Antibody design against a VRR-NUC domain-containing protein

The site on this VRR-NUC domain-containing protein poses a mixed chemical problem. Aromatic and aliphatic side chains lie among positively charged ones, close to the end of the chain, so an antibody must cover nonpolar surface while accommodating polar groups that would otherwise face water.

Target sequence: MRHLEDNLQKSIIKYWDLKYPKWKKRLACVPNGGKRNAIEAAKFKQMGVRAGFPDLILLIPNKFYPFCGIELKIKTGRQSEHQKEYQKEFESIGAKYVVVRSLDEFIKVVNDYLKYV

Starting antibody Fv: VH: QVQLVQSGGEVKKPGASVKVSCKASGYTISDYPISWVRQAPGQGLEWMGWIYGDIRKTNYEQKFQGRVTMTTDTSTGTAYMELRSLTSDDTAVYYCARDHHDEETGITILAMGVWGQGTTVTVSS VL: DIQLTQSPDSLAVSLGERATINCKSSQSLLNSLLEKDELAWYQQKPGQPPKLLIYWASKRASGVPDRFSGSGSGTDFTLTISSLQAEDVAVYYCQQYKSPNLTFGGGTKVDIK

A model of the two together, with the target as the first chain:
């Protein structure tokens, strides 16, 4: 359900802002989800919203990756074909791409990523 | 106790290859990058590259690209460095080394906190 | 690549006196995310592998005597041995890890005068 994914994203942003206040601007949302009528969808596509782009971008380089894309999924959610294509795009330029299904998974991914800042 | 134990010294002819092993104990070898550093007689330290098994990345110094291959075998906990097309300029002691982990911050750095004992490779005709 | 230049190439110091070794980097070693300089110092005695002394420019590794101190920032760094002991006769190297392409300085040999 979209509301469950939105709640996960809100909890991730709240955690990030509290834990890493000096790096608040380094984690940002890309508004590529949500319910839209056909007119709004056409407008956003013309403005460069790309199907499958990750929900969050972590703009912190570590020693191995220039940045990390974070795709949010709830329990049984799977990557779309567009999301799989974007995973390949990220990895082709050496960037990290992860799928996160809970706040606990986000915390683990970020702790591992920031180990080698 | 984290420990790195290397294979014994070798004598090689120009044009041959050498493969040095580095057996890790006290940790899982793929969890940290392993650097290879060499030292020619009377000379300084020269970084050759590192391998990070967990993310399957290698990074070789430009001078060695095309001549060096670094691998890990997680089942035996062993890292390997193979250097091909040897010349007398490759005569050196070869060290493996693991990244240092700072317990206070939980950050690991690409400085080398644990070193193997070294493997002497002599290339002579 | 980041170049490191050590000076002097060698020095002789009387027991109990101060030894000072410099390392200059071709680029800033400051990691702005950590607010730490990514410079390490190693000690190497004859026939032994190097031993990590200092990292983050000034933090002593565990078990390193407090007579060893590191200082400096950006491009200019110093290793100081405040009161040289006989067991401190060695070659000392700086190393940067700001880049994943690691480099060492040329080394400084420290002897007893």
């Amino acid at each position: 359900m979209r509301h469950l994914e939105d709640n996960l994203q809100k909890s991730i942003i709240k955690y990030w802002d509290l834990k890493y206040p000096k790096w608040k601007k380094r984690l940002a949302c890309v508004p590529n989800g949500g319910k839209r009528n056909a007119i709004e969808a056409a407008k956003f596509k013309q403005m460069g919203v790309r199907a499958g782009f990750p929900d969050l971008i972590l703009l912190i380089p570590n020693k191995f990756y220039p940045f990390c894309g974070i795709e949010l999924k709830i329990k049984t959610g799977r990557q779309s074909e567009h999301q799989k294509e974007y995973q390949k795009e990220f990895e082709s330029i050496g960037a990290k791409y992860v799928v996160v299904r809970s706040l606990d998974e986000f915390i683990k991914v970020v702790n591992d990523y920031l180990k080698y800042v | 106790q984290v420990q790195l134990v290397q294979s014994g010294g070798e004598v090689k002819k120009p044009g041959a290859s050498v493969k040095v092993s580095c057996k890790a104990s006290g940790y899982t070898i793929s969890d940290y990058p392993i650097s290879w550093v060499r030292q020619a007689p009377g000379q300084g330290l020269e970084w050759m590259g590192w391998i990070y098994g967990d993310i399957r990345k290698t990074n070789y110094e430009q001078k060695f690209q095309g001549r060096v291959t670094m691998t890990t075998d997680t089942s035996t906990g062993t890292a390997y460095m193979e250097l091909r097309s040897l010349t007398s300029d490759d005569t050196a002691v070869y060290y493996c080394a693991r990244d240092h982990h700072d317990e206070e911050t939980g950050i690991t750095i690409l400085a080398m906190g644990v070193w193997g004992q070294g493997t002497t490779v002599t290339v002579s005709s | 690549d980041i170049q490191l230049t050590q000076s002097p190439d060698s020095l002789a110091v009387s027991l109990g006196e101060r030894a000072t070794i410099n390392c200059k980097s071709s680029q800033s070693l400051l990691n702005s995310l950590l607010e730490k300089d990514e410079l390490a110092w190693y000690q190497q005695k004859p026939g032994q592998p190097p031993k990590l002394l200092i990292y983050w420019a000034s933090k002593r590794a565990s078990g390193v005597p407090d007579r060893f101190s590191g200082s400096g920032s950006g491009t200019d760094f110093t290793l100081t041995i405040s009161s040289l002991q006989a067991e401190d006769v060695a070659v000392y190297y700086c190393q940067q890890y700001k880049s994943p392409n690691l480099t060492f300085g040329g080394g400084t040999k420290v002897d007893i005068k």

All structures here are computed models, and the binding outcomes are predictions drawn from them, not measurements. Numbering is sequential along each chain shown. Antibody residues are marked heavy-chain or light-chain.

At the start, the heavy chain lies against target F64, Y65, K115 and Y116, the light chain meets target W23, P61 and V117, and both reach target K63. Each round makes a mutation in the parent sequence, meaning the best design so far, and is judged against it.

1. Light-chain Y97D, in CDR-L3, gives predicted binding on a par with the parent sequence. The tyrosine hydrogen-bonds to target K63 through its backbone, whereas the aspartate only grazes that lysine. A negative charge might seem a natural partner for it, but no salt bridge forms, and losing the backbone bond has no evident cost. The mutation is not kept.

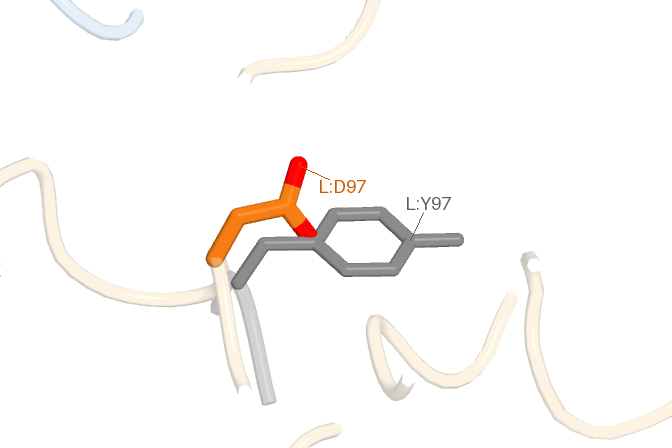
Light-chain Y97D, with the old side chain gray and the new one orange; target residues are blue in close-ups, but none is near enough to be drawn here. Only one of the repeated predictions is pictured each time, with dashes for its possible hydrogen bonds; the text counts only contacts that most of the models share.

2. Under heavy-chain I107Q, in CDR-H3, the interface is predicted to become stronger. Isoleucine only brushes target L114 and K115, while glutamine hydrogen-bonds to the backbone of L114. An amide probably suits this helix end, where backbone carbonyls often lack partners. The gain comes even though light-chain Y97 and K98 lose their backbone bonds to target K63. I107Q enters the parent sequence.

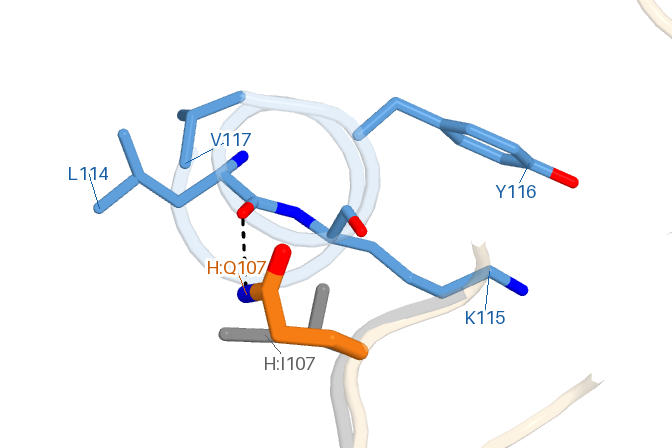
Heavy-chain I107Q with target L114, K115, Y116 and V117.

3. Heavy-chain Q107W behaves in the model as a poorer binder. The hydrogen bond to the backbone of target L114 disappears, and tryptophan makes only glancing contact with L114 and K115. Heavy-chain L110 gains contact with target Y116, and light-chain K98 recovers its backbone bond to target K63, but these apparently do not make up for the amide. Glutamine stays.

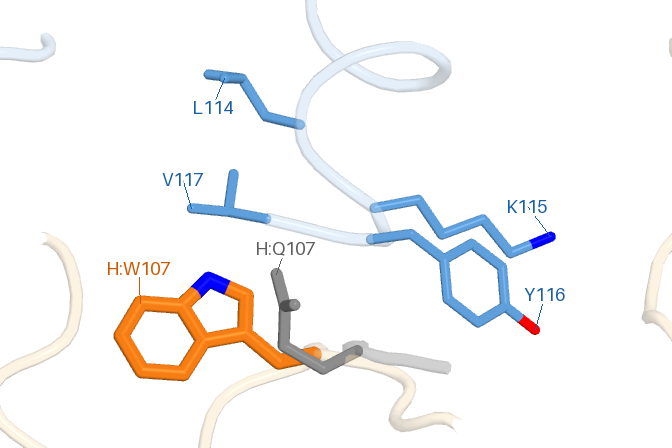
Heavy-chain Q107W with target L114, K115, Y116 and V117.

4. Heavy-chain T108V, modelled in complex with the target, seems no different as a binder. This CDR-H3 position keeps its backbone-to-backbone hydrogen bond with target K115 and still rests against target Y116, although its packing against K115 is lost. Valine has nearly the shape of threonine, so the result suggests that the hydroxyl contributes little. The parent sequence is unchanged.

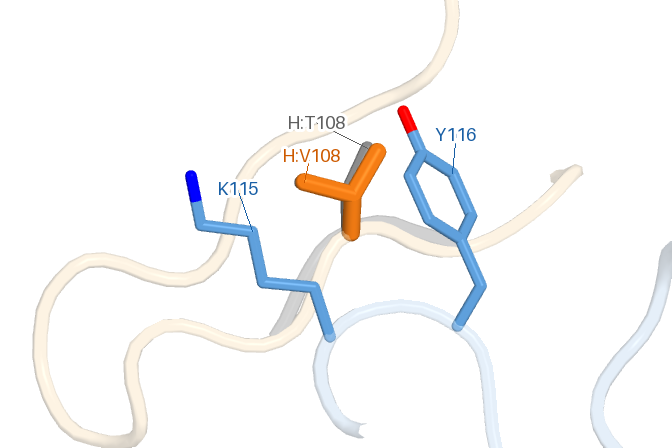
Heavy-chain T108V beside target K115 and Y116.

5. The calculations indicate that light-chain E38T, in CDR-L1, disfavors complex formation. Glutamate forms a salt bridge with target K63, while the shorter, neutral threonine has no lasting contact with the target. Heavy-chain K57 now meets target F64, and the backbone of light-chain K98 bonds to target K63, but the missing charge pair seems to matter more. Glutamate is retained.

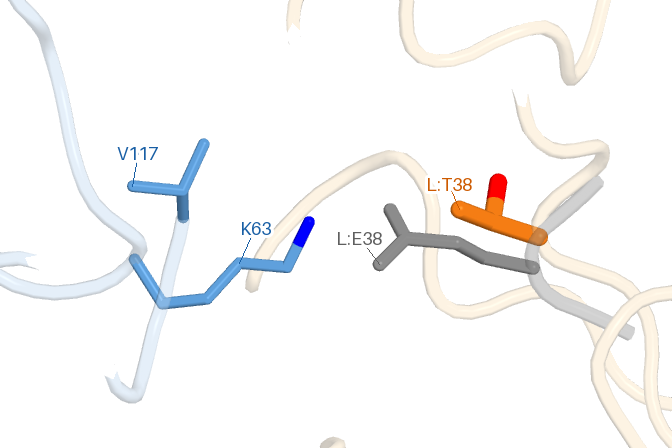
Light-chain E38T with target K63 and V117.

6. For heavy-chain Q107V, the predicted result is a loss of binding relative to the parent sequence. Valine cannot make glutamine's hydrogen bond to the backbone of target L114, and it only skims target K115. Isoleucine, tryptophan and valine all fall short of glutamine despite their different sizes, which points to a need for a well-placed polar group. The mutation is dropped.

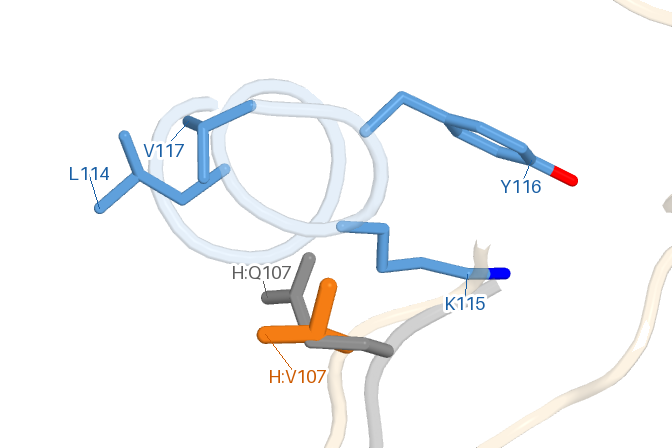
Heavy-chain Q107V with target L114, K115, Y116 and V117.

7. With heavy-chain Y52L, in CDR-H2, the interface is expected to weaken. Tyrosine lies against both F64 and Y116 of the target, whereas leucine reaches only F64. A broad ring is probably better able to span these aromatic residues. New contacts, from the backbone of heavy-chain D31 to target Y116 and from heavy-chain K57 to target F64, do not rescue the variant, and tyrosine stays.

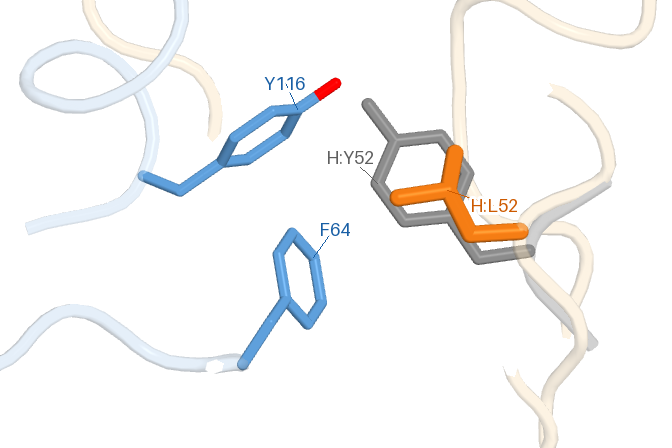
Heavy-chain Y52L with target F64 and Y116.

8. Heavy-chain G106W, in CDR-H3, comes out of the prediction as a compromised binder. Glycine and tryptophan alike have only marginal contact with target K115, so the contacts do not explain the loss. The loop may need glycine's conformational freedom or lack room for a large ring, though this is conjecture. Glycine is kept.

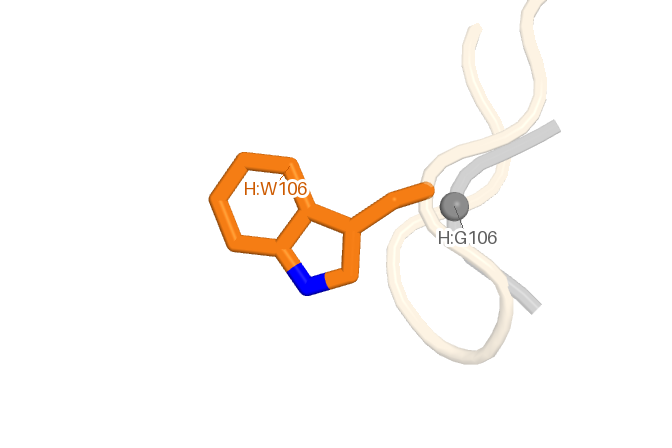
Heavy-chain G106W, with no target residue near enough to be drawn.

9. In its modelled complex, heavy-chain P33I appears to be a stronger binder. Isoleucine preserves this CDR-H1 position's contacts with target F64 and Y116 and adds a hydrogen bond from its own backbone to Y116. Proline has no backbone NH, so the replacement plausibly frees a donor while keeping a nonpolar side chain. The surroundings shift too: the backbone of heavy-chain D31 bonds to target K115, heavy-chain Y32 settles against that lysine, and heavy-chain D54 approaches the like charge of target D112. Heavy-chain T108 loses its backbone bond with target K115, and light-chain L34 draws away from target V117. The gain may therefore reflect the whole rearrangement. P33I joins I107Q in the parent sequence.

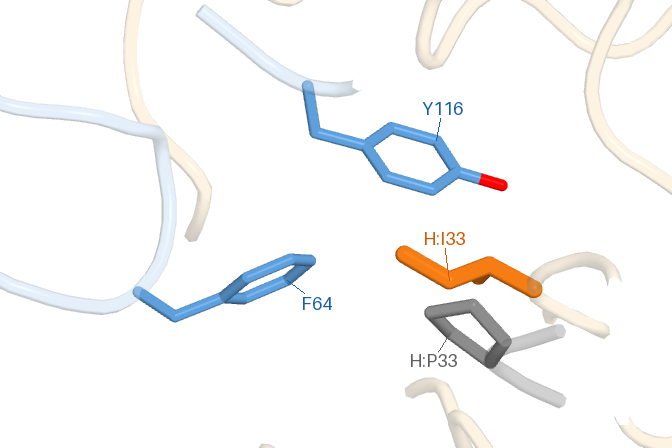
Heavy-chain P33I with target F64 and Y116.

10. Light-chain N31D, in CDR-L1, is calculated to disfavor complex formation strongly. Asparagine hydrogen-bonds to the backbone of target V117, which aspartate hardly contacts. The side chains are similar in size, but aspartate lacks the amide donor, and because V117 ends the modelled chain, it may also be repelled by the terminal carboxylate. Heavy-chain Q107 loses its bond to the target backbone, made at K115 in this parent sequence, while light-chain L34 regains contact with target V117. Asparagine is retained.

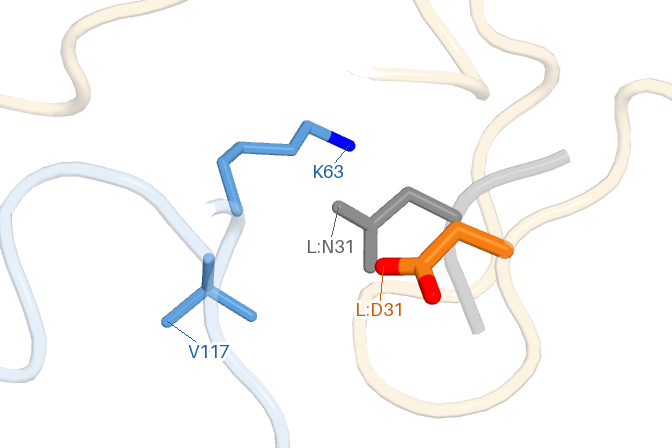
Light-chain N31D with target K63 and V117.

11. For light-chain L33S, also in CDR-L1, computed binding shows a gain over the parent sequence. Leucine makes nonpolar contact with target W23, P61 and V117. Serine instead hydrogen-bonds to target R26 and, through its backbone, to W23. Neighboring light-chain L34 now lies against target W23 and V117, so the smaller residue seems to add polar bonds while its neighbor takes over much of the packing. Heavy-chain D54 also moves away from target D112, possibly easing repulsion, and heavy-chain T108 stops leaning on target K115. L33S is carried forward.

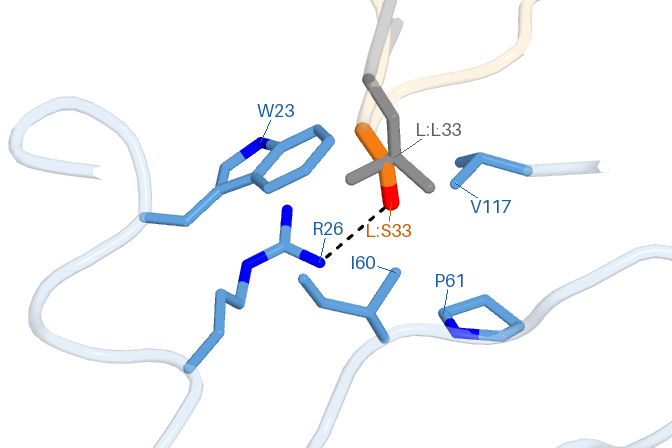
Light-chain L33S with target W23, R26, I60, P61 and V117.

12. Under heavy-chain I109T, in CDR-H3, the predicted interface becomes neither stronger nor weaker. Isoleucine has no persistent target contact, and threonine only grazes target Y116, consistent with a side chain that does little at the interface. Heavy-chain Q107 loses its bond to the backbone of target K115, and heavy-chain D54 again nears target D112, without a clear net cost. Isoleucine stays.

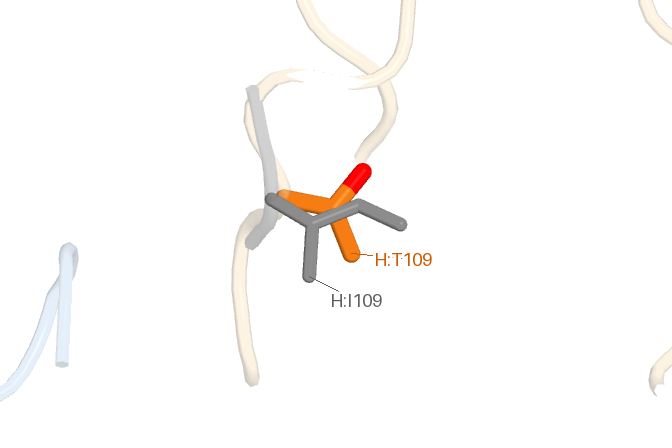
Heavy-chain I109T, with no target residue close enough to appear.

13. Heavy-chain L110N, in CDR-H3, behaves as a weaker binder in the model. Leucine sits against target K63 and Y116, while asparagine keeps only a faint contact with Y116. A lysine's hydrocarbon stem and a tyrosine's ring both offer nonpolar surface, which probably suits leucine better. Nearby, heavy-chain T108 regains its backbone bond and packing with target K115 as heavy-chain Q107 loses its bond there. The mutation is not kept.

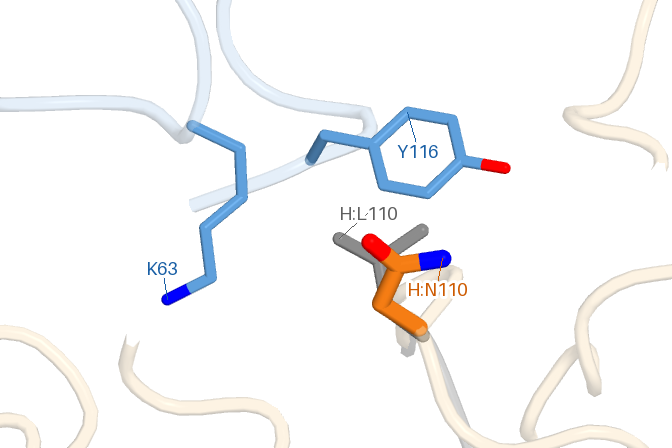
Heavy-chain L110N with target K63 and Y116.

14. Modelled with the target, heavy-chain Y32V seems to bind about as well as the parent sequence. This CDR-H1 tyrosine rests against target K115, whereas valine merely brushes target Y116. Heavy-chain T108 picks up contact with K115, which may offset the loss of the ring. The parent sequence keeps tyrosine.

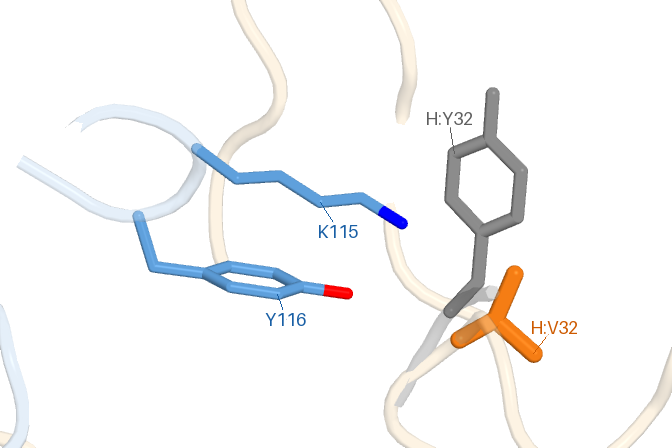
Heavy-chain Y32V with target K115 and Y116.

15. The calculations indicate that heavy-chain Y52S disfavors binding. Tyrosine's contacts with target F64 and Y116 vanish, serine finds no stable replacement, and heavy-chain Y32 also loses contact with target K115. Together with the leucine result, this suggests that the position needs a side chain broad enough to meet both rings. Tyrosine remains.

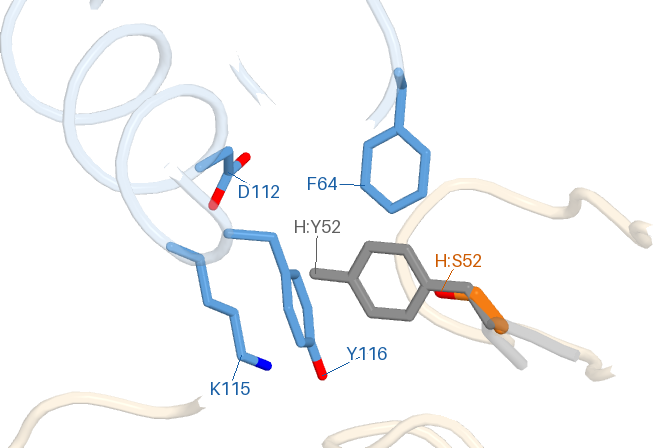
Heavy-chain Y52S with target F64, D112, K115 and Y116.

The best design is the one from round 11, carrying heavy-chain P33I/I107Q and light-chain L33S. It is predicted to bind far better than the starting antibody, and its interface is modelled with confidence.

Final sequence: VH: QVQLVQSGGEVKKPGASVKVSCKASGYTISDYIISWVRQAPGQGLEWMGWIYGDIRKTNYEQKFQGRVTMTTDTSTGTAYMELRSLTSDDTAVYYCARDHHDEETGQTILAMGVWGQGTTVTVSS VL: DIQLTQSPDSLAVSLGERATINCKSSQSLLNSSLEKDELAWYQQKPGQPPKLLIYWASKRASGVPDRFSGSGSGTDFTLTISSLQAEDVAVYYCQQYKSPNLTFGGGTKVDIK

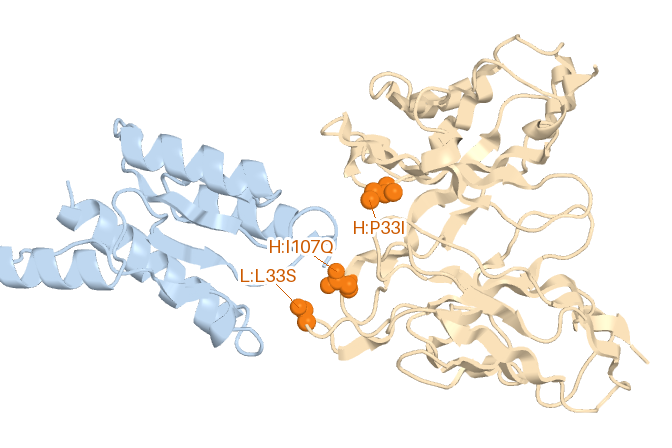
The whole final complex, with the target pale blue, the antibody pale orange and the side chains that differ from the start as orange spheres.

The predictions favor a binder that surrounds target F64 and Y116 with aromatic and aliphatic side chains. Among the residues tried, that means tyrosine at heavy-chain 52, isoleucine at heavy-chain 33, where the backbone also bonds to Y116, and leucine at heavy-chain 110. In the final model, heavy-chain W50 and K57 add contact with F64, and heavy-chain D99 hydrogen-bonds to Y116, although no mutation tests these residues.

Around this core, the predictions favor specific polar partners: glutamate at light-chain 38 for target K63, a small hydrogen-bonding residue at light-chain 33 for target R26, and neutral amides at heavy-chain 107 and light-chain 31 for the target backbone from L114 to V117. The backbones of light-chain Y97 and K98 also bond to target K63 in the final model. Heavy-chain 32, 108 and 109 and light-chain 97 each tolerate the one substitution tried.

The predictions argue most strongly against an acid at light-chain 31, beside the target's chain end. They also disfavor removing the salt bridge to target K63, shrinking heavy-chain 52, making heavy-chain 110 polar, placing a hydrophobic residue at heavy-chain 107, and replacing heavy-chain G106 with a bulky ring.